The target is a PDZ domain-containing protein from Lotharella.

Target sequence: MVLVEEVKIENDRNLDDQKVQIHRSAQLTIKFTGPLGMSIKGNKISSVSRGGLADKMGVKARTWHVAAVNGEKVPPNGDIACKMIRSSLSLRGEVDVSFSTSLMMVIFPQGALGMTLKGNRVVDTAQGGMASKAGVKPGCRITYVGHEKAPDNDDVVIAKILEQKQRTGQVTIFYERHRSPTALTEWPSLPG

Starting minibinder: SNGGLTDEQLRRIAEAFLLLHGDLDKFDAHVRYRAKKLGAPPEKYEEIIKAVFEVVQEIERERQ

All structures and outcomes here are computed rather than measured, with each effect judged by comparing predicted interfaces.

Y33R, in binder helix 2, scores far below the starting design. The tyrosine hydrogen-bonds to target D154, whereas the arginine variant cannot be placed reliably on the target. Arginine could in principle pair with an aspartate, so the result suggests that positive charge is no substitute for the ring and hydroxyl here. The start remains the working design.

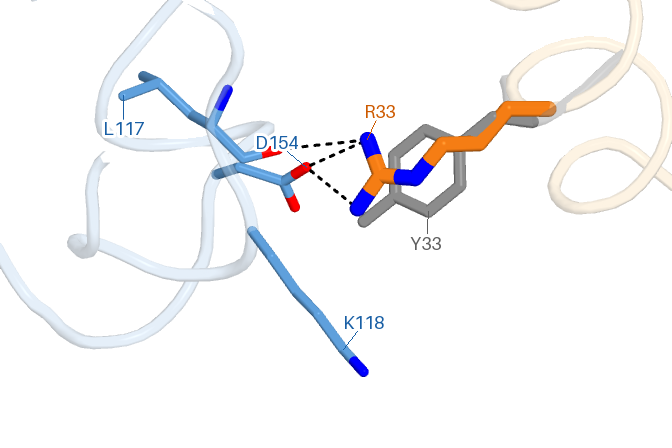
Y33R is shown with the old side chain in gray, the new one in orange, and target L117, K118 and D154 in blue. The close-ups each come from a single predicted structure, whose polar contacts are dashed; the text counts only contacts that most of the models share.

L19K with R63V is strongly disfavored by the calculation. Binder L19, in helix 1, forms a backbone hydrogen bond with target L113 and nestles against target L113, I161, L162 and K165, while binder R63, in helix 3, has no stable contact. The variant has no dependable binding mode. Burying a charge in a largely nonpolar site is a plausible cost, but the replacements are not tested separately.

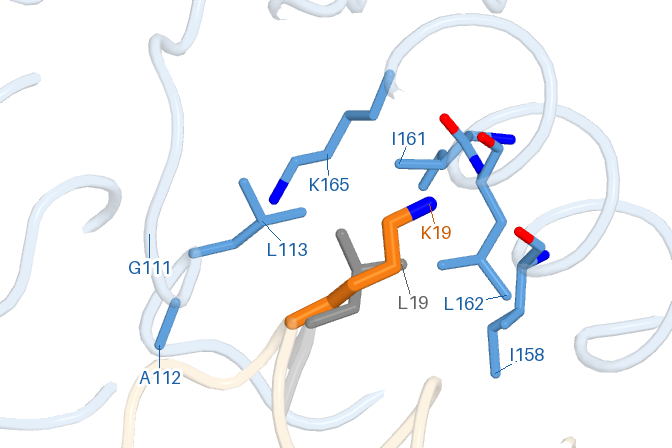
L19K is overlaid on the earlier pose, near target L113, I158, I161, L162 and K165.

Together, A16V and L24P are predicted to be neutral, and neither is kept. Valine in helix 1 rests on target I158 as alanine does, and binder position 24, in helix 2, has no persistent contact in either form. Elsewhere, binder R12 gains packing against target L162 while binder L20 loses it against target L117, changes that may offset each other.

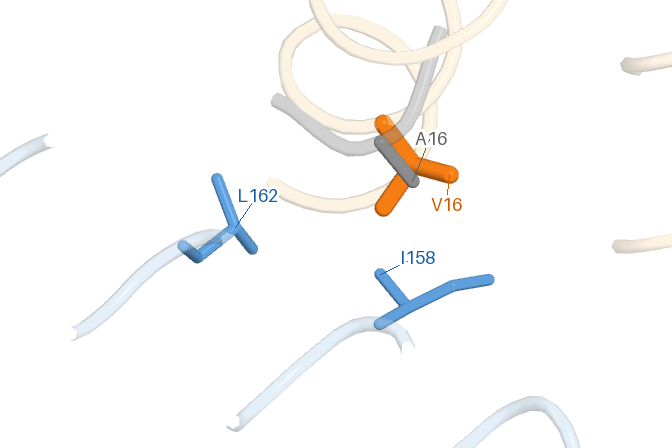
A16V appears beside target I158 and L162.

The variant carrying F17V and E60D underperforms badly in silico. Neither binder F17 in helix 1 nor E60 in helix 3 engages the target steadily, yet the complex is no longer predicted with confidence. The contacts do not explain this, though disturbed packing within the binder is one possibility.

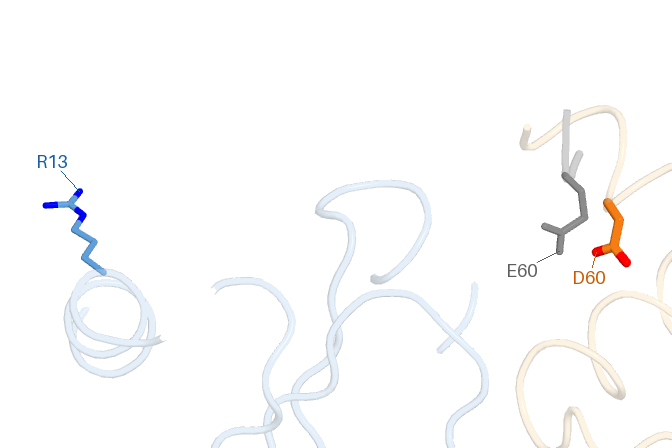
E60D is drawn with target R13.

L24P alone scores level with the working design and is not adopted. Neither leucine nor proline holds a target contact. The position lies at the beginning of helix 2, where proline is generally easier to accommodate than in mid-helix.

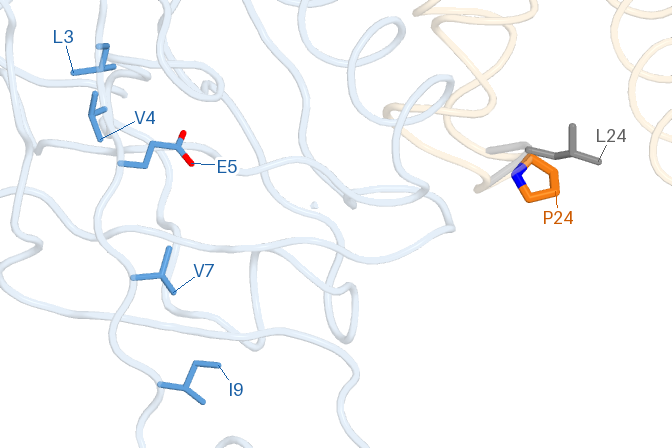
L24P is shown with target L3, V4, E5, V7 and I9.

R34K is predicted to be beneficial and enters the working design. From helix 2, the arginine forms salt bridges with target D154 and D155, while the lysine in this model pairs only with D155. The gain therefore does not come from added contacts. Perhaps the smaller cationic group fits more easily while still complementing this acidic patch.

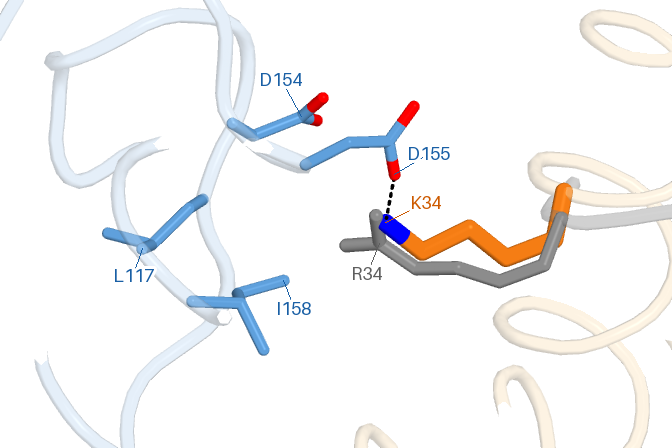
R34K appears with target L117, D154, D155 and I158.

Adding E54P and E60L gives a variant that outperforms the working design in silico, so both are carried forward. These helix 3 positions lack stable target contacts before and after. Any effect is presumably indirect, through the binder's own conformation, and cannot be assigned to either replacement.

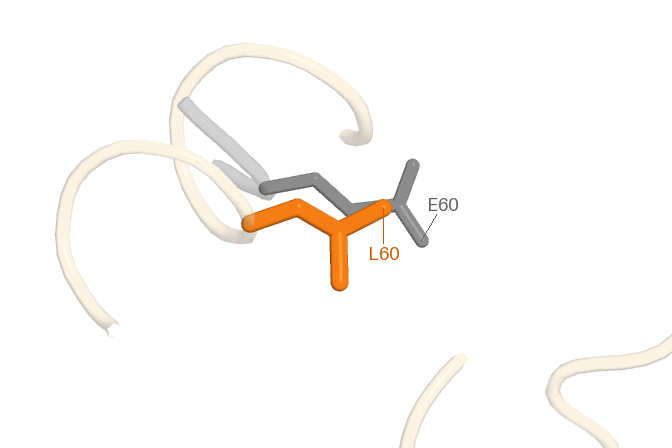
E60L is shown with no target residue near enough to draw.

L19K combined with the reversion K34R is expected to make a much weaker binder. In the working design, L19 keeps its backbone bond and nonpolar packing, and K34 now reaches target D154 as well as D155. The variant yields no reliable pose. This echoes the earlier L19K variant and is consistent with a site that resists charge, although L19K is again not isolated.

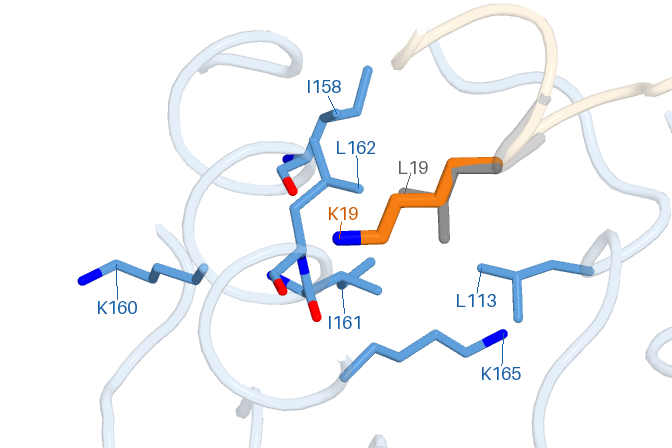
L19K is superimposed on the earlier pose, among target L113, I158, K160, I161, L162 and K165.

The calculation heavily disfavors L19Y. Leucine fits against target L113, I161, L162 and K165, but with tyrosine the binder's placement becomes uncertain. Since this replacement is uncharged and made alone, the site appears sensitive to shape or polarity, and may have no room for a rigid ring tipped with a hydroxyl.

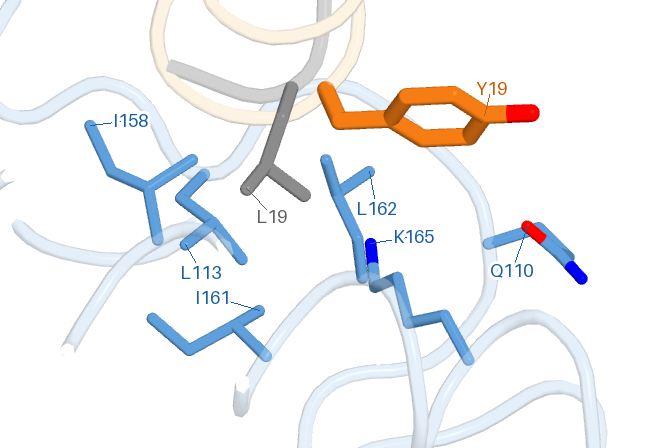
L19Y is laid onto the earlier pose, with target Q110, L113, I161, L162 and K165 nearby.

H30Y, in helix 2, scores far below the working design. The histidine has no lasting target contact, and the tyrosine only grazes target I158 and W187. The binder shifts, and its Y33 comes to lie against target W187. The larger ring may push the binder out of a better arrangement, at a cost that the new contacts do not repay.

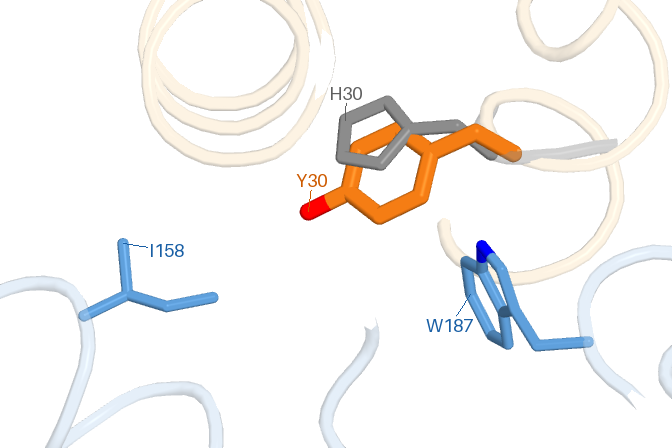
H30Y is drawn beside target I158 and W187.

L19P is predicted to be severely deleterious. Leucine supplies both side-chain packing and a backbone hydrogen bond to target L113, while the proline variant has no well-defined docking geometry. Proline lacks an amide hydrogen and the reach of leucine, so it probably distorts helix 1 and leaves the nonpolar site underfilled.

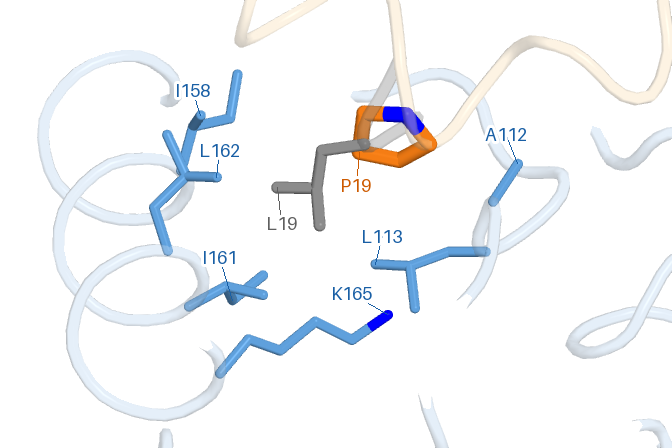
L19P is overlaid on the earlier pose, near target A112, L113, I161, L162 and K165.

With A16L, the design is expected to be a far weaker binder. Alanine sits against target I158, and no trustworthy complex emerges with leucine. Valine is tolerated here in the earlier paired variant, which points to a size limit where helix 1 approaches the target helix.

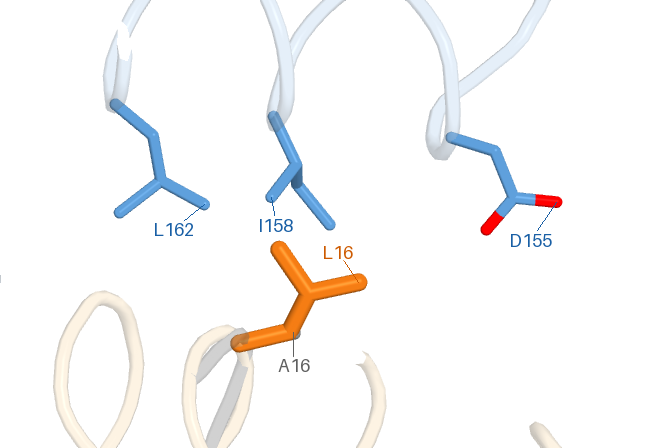
A16L is superimposed on the earlier pose, beside target D155, I158 and L162.

R32K with V55I underperforms in silico and is dropped. Binder positions 32, in helix 2, and 55, in helix 3, have no steady contact with the target in either design, yet the pose moves. Both replacements are conservative, and the contacts do not reveal which matters or why.

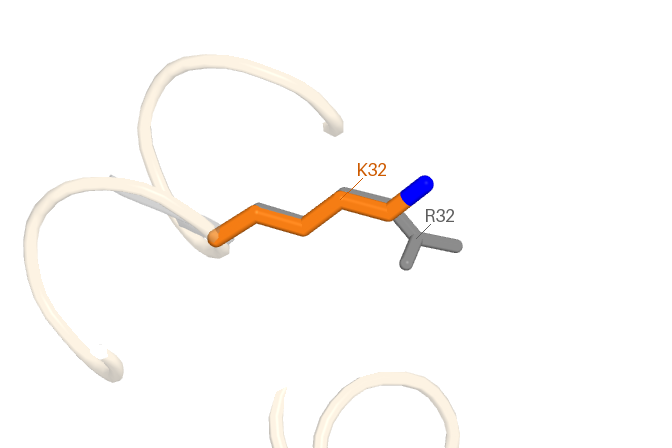
R32K is shown with the old binder laid onto the new pose and no target residue within drawing range.

L18G scores far below the working design. This helix 1 leucine only brushes target A112, but with glycine that touch disappears, the binder moves, and its L19 stops packing against target L113. Glycine favors helices poorly, so it may loosen the segment that presents L19 to the target.

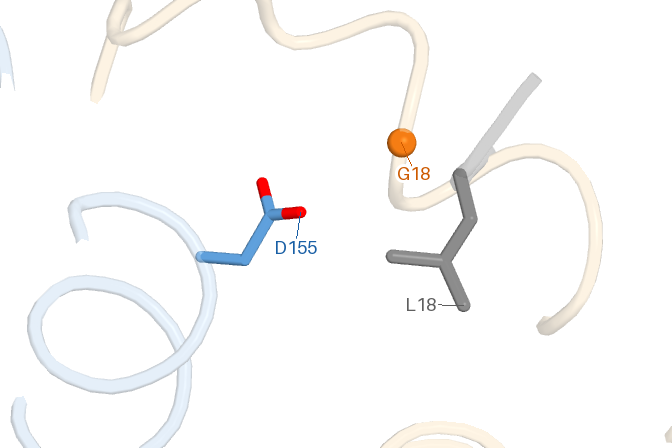
L18G appears with target D155, the old binder being overlaid on the new pose.

H21Y is strongly disfavored by the calculation. At the end of helix 1, histidine lies against target T116, whereas tyrosine contacts target M115 as well and the pose changes. The extra bulk may unsettle the neighboring backbone pairing, so a wider contact need not make a better predicted interface.

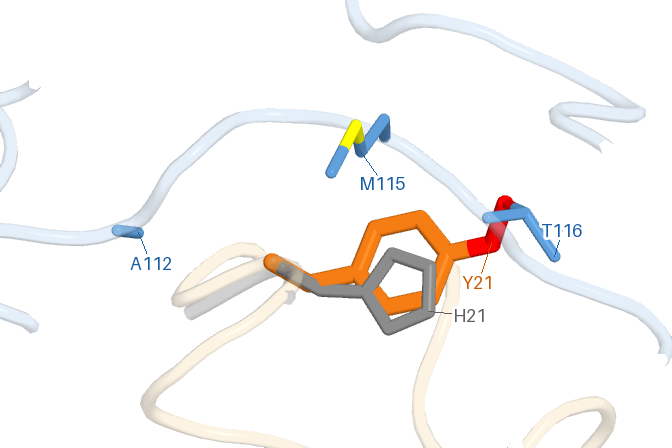
H21Y is drawn with target A112, M115 and T116, with the old binder superimposed on the new pose.

D23T outperforms the working design in silico and is retained. Binder position 23, in the loop between helices 1 and 2, makes no stable target contact with either side chain, although the pose shifts. Removing a negative charge or altering the turn could help, but the contacts leave the cause open.

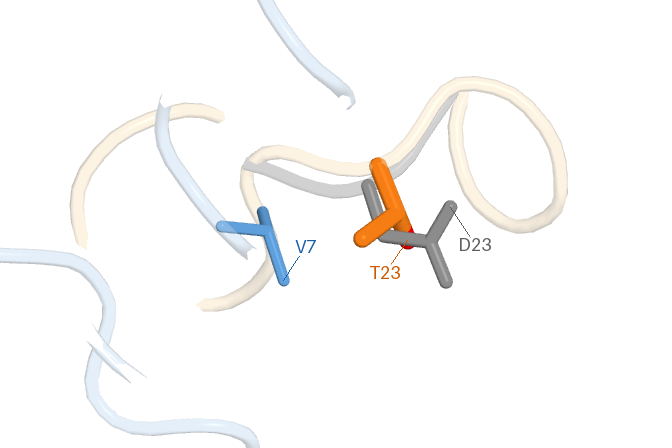
D23T is shown with target V7, with the old binder laid onto the new pose.

K36E is predicted to be neutral and is left out. Neither side chain at this helix 2 position engages the target consistently, which probably explains why a charge reversal is tolerated so close to the salt bridges of binder K34 and K37.

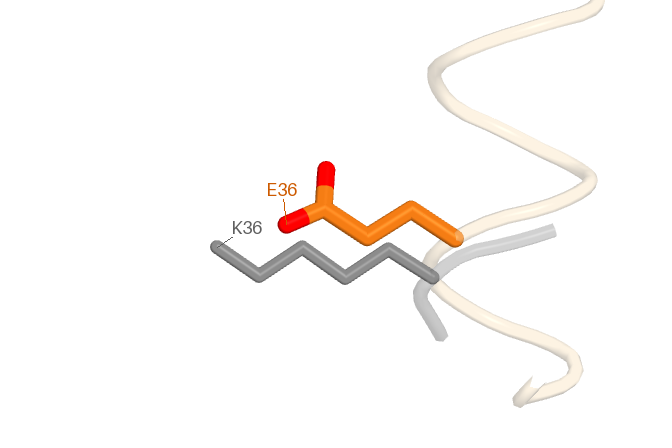
K36E appears with no target residue close enough to include.

The best design carries D23T, R34K, E54P and E60L. It scores far above the start, and its interface is predicted with confidence.

Final sequence: SNGGLTDEQLRRIAEAFLLLHGTLDKFDAHVRYKAKKLGAPPEKYEEIIKAVFPVVQEILRERQ

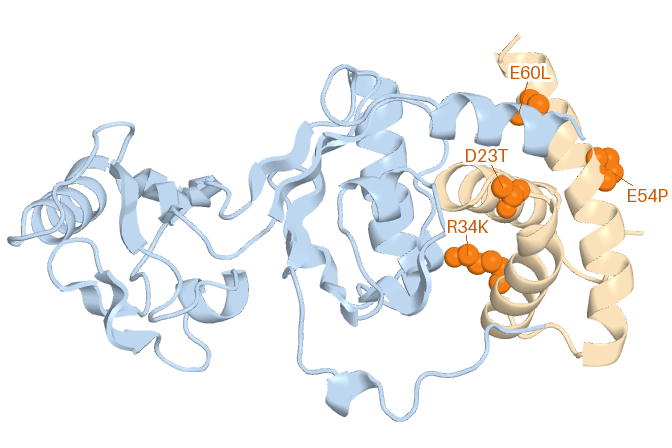
The whole final complex is shown with the target in pale blue, the binder in pale orange, and side chains that differ from the start as orange spheres.

The predictions favor a binder whose helix 1 ends in a closely fitted, nonpolar anchor. Binder L19 hydrogen-bonds through its backbone to target L113 and packs among target L113, I158, I161, L162 and K165. Binder L20 pairs with the backbone of target G114 and M115 and rests on target L117 and I158. Around these leucines, the calculation prefers a small residue at binder position 16 facing target I158, leucine over glycine at 18, and histidine over tyrosine at 21 beside target T116.

Helix 2 supplies the polar side of the modelled interface. Binder K26 pairs with target D124, and binder K34 and K37 with target D154 and D155, with lysine preferred to arginine at 34. Binder Y33 hydrogen-bonds to target D154 and lies against that residue and target P191. Outside the direct contacts, the predictions favor threonine at binder position 23 and the combination of P54 and L60. They argue against lysine, tyrosine or proline at binder position 19, arginine at 33, glycine at 18, and side chains as bulky as leucine at 16 or tyrosine at 21 and 30.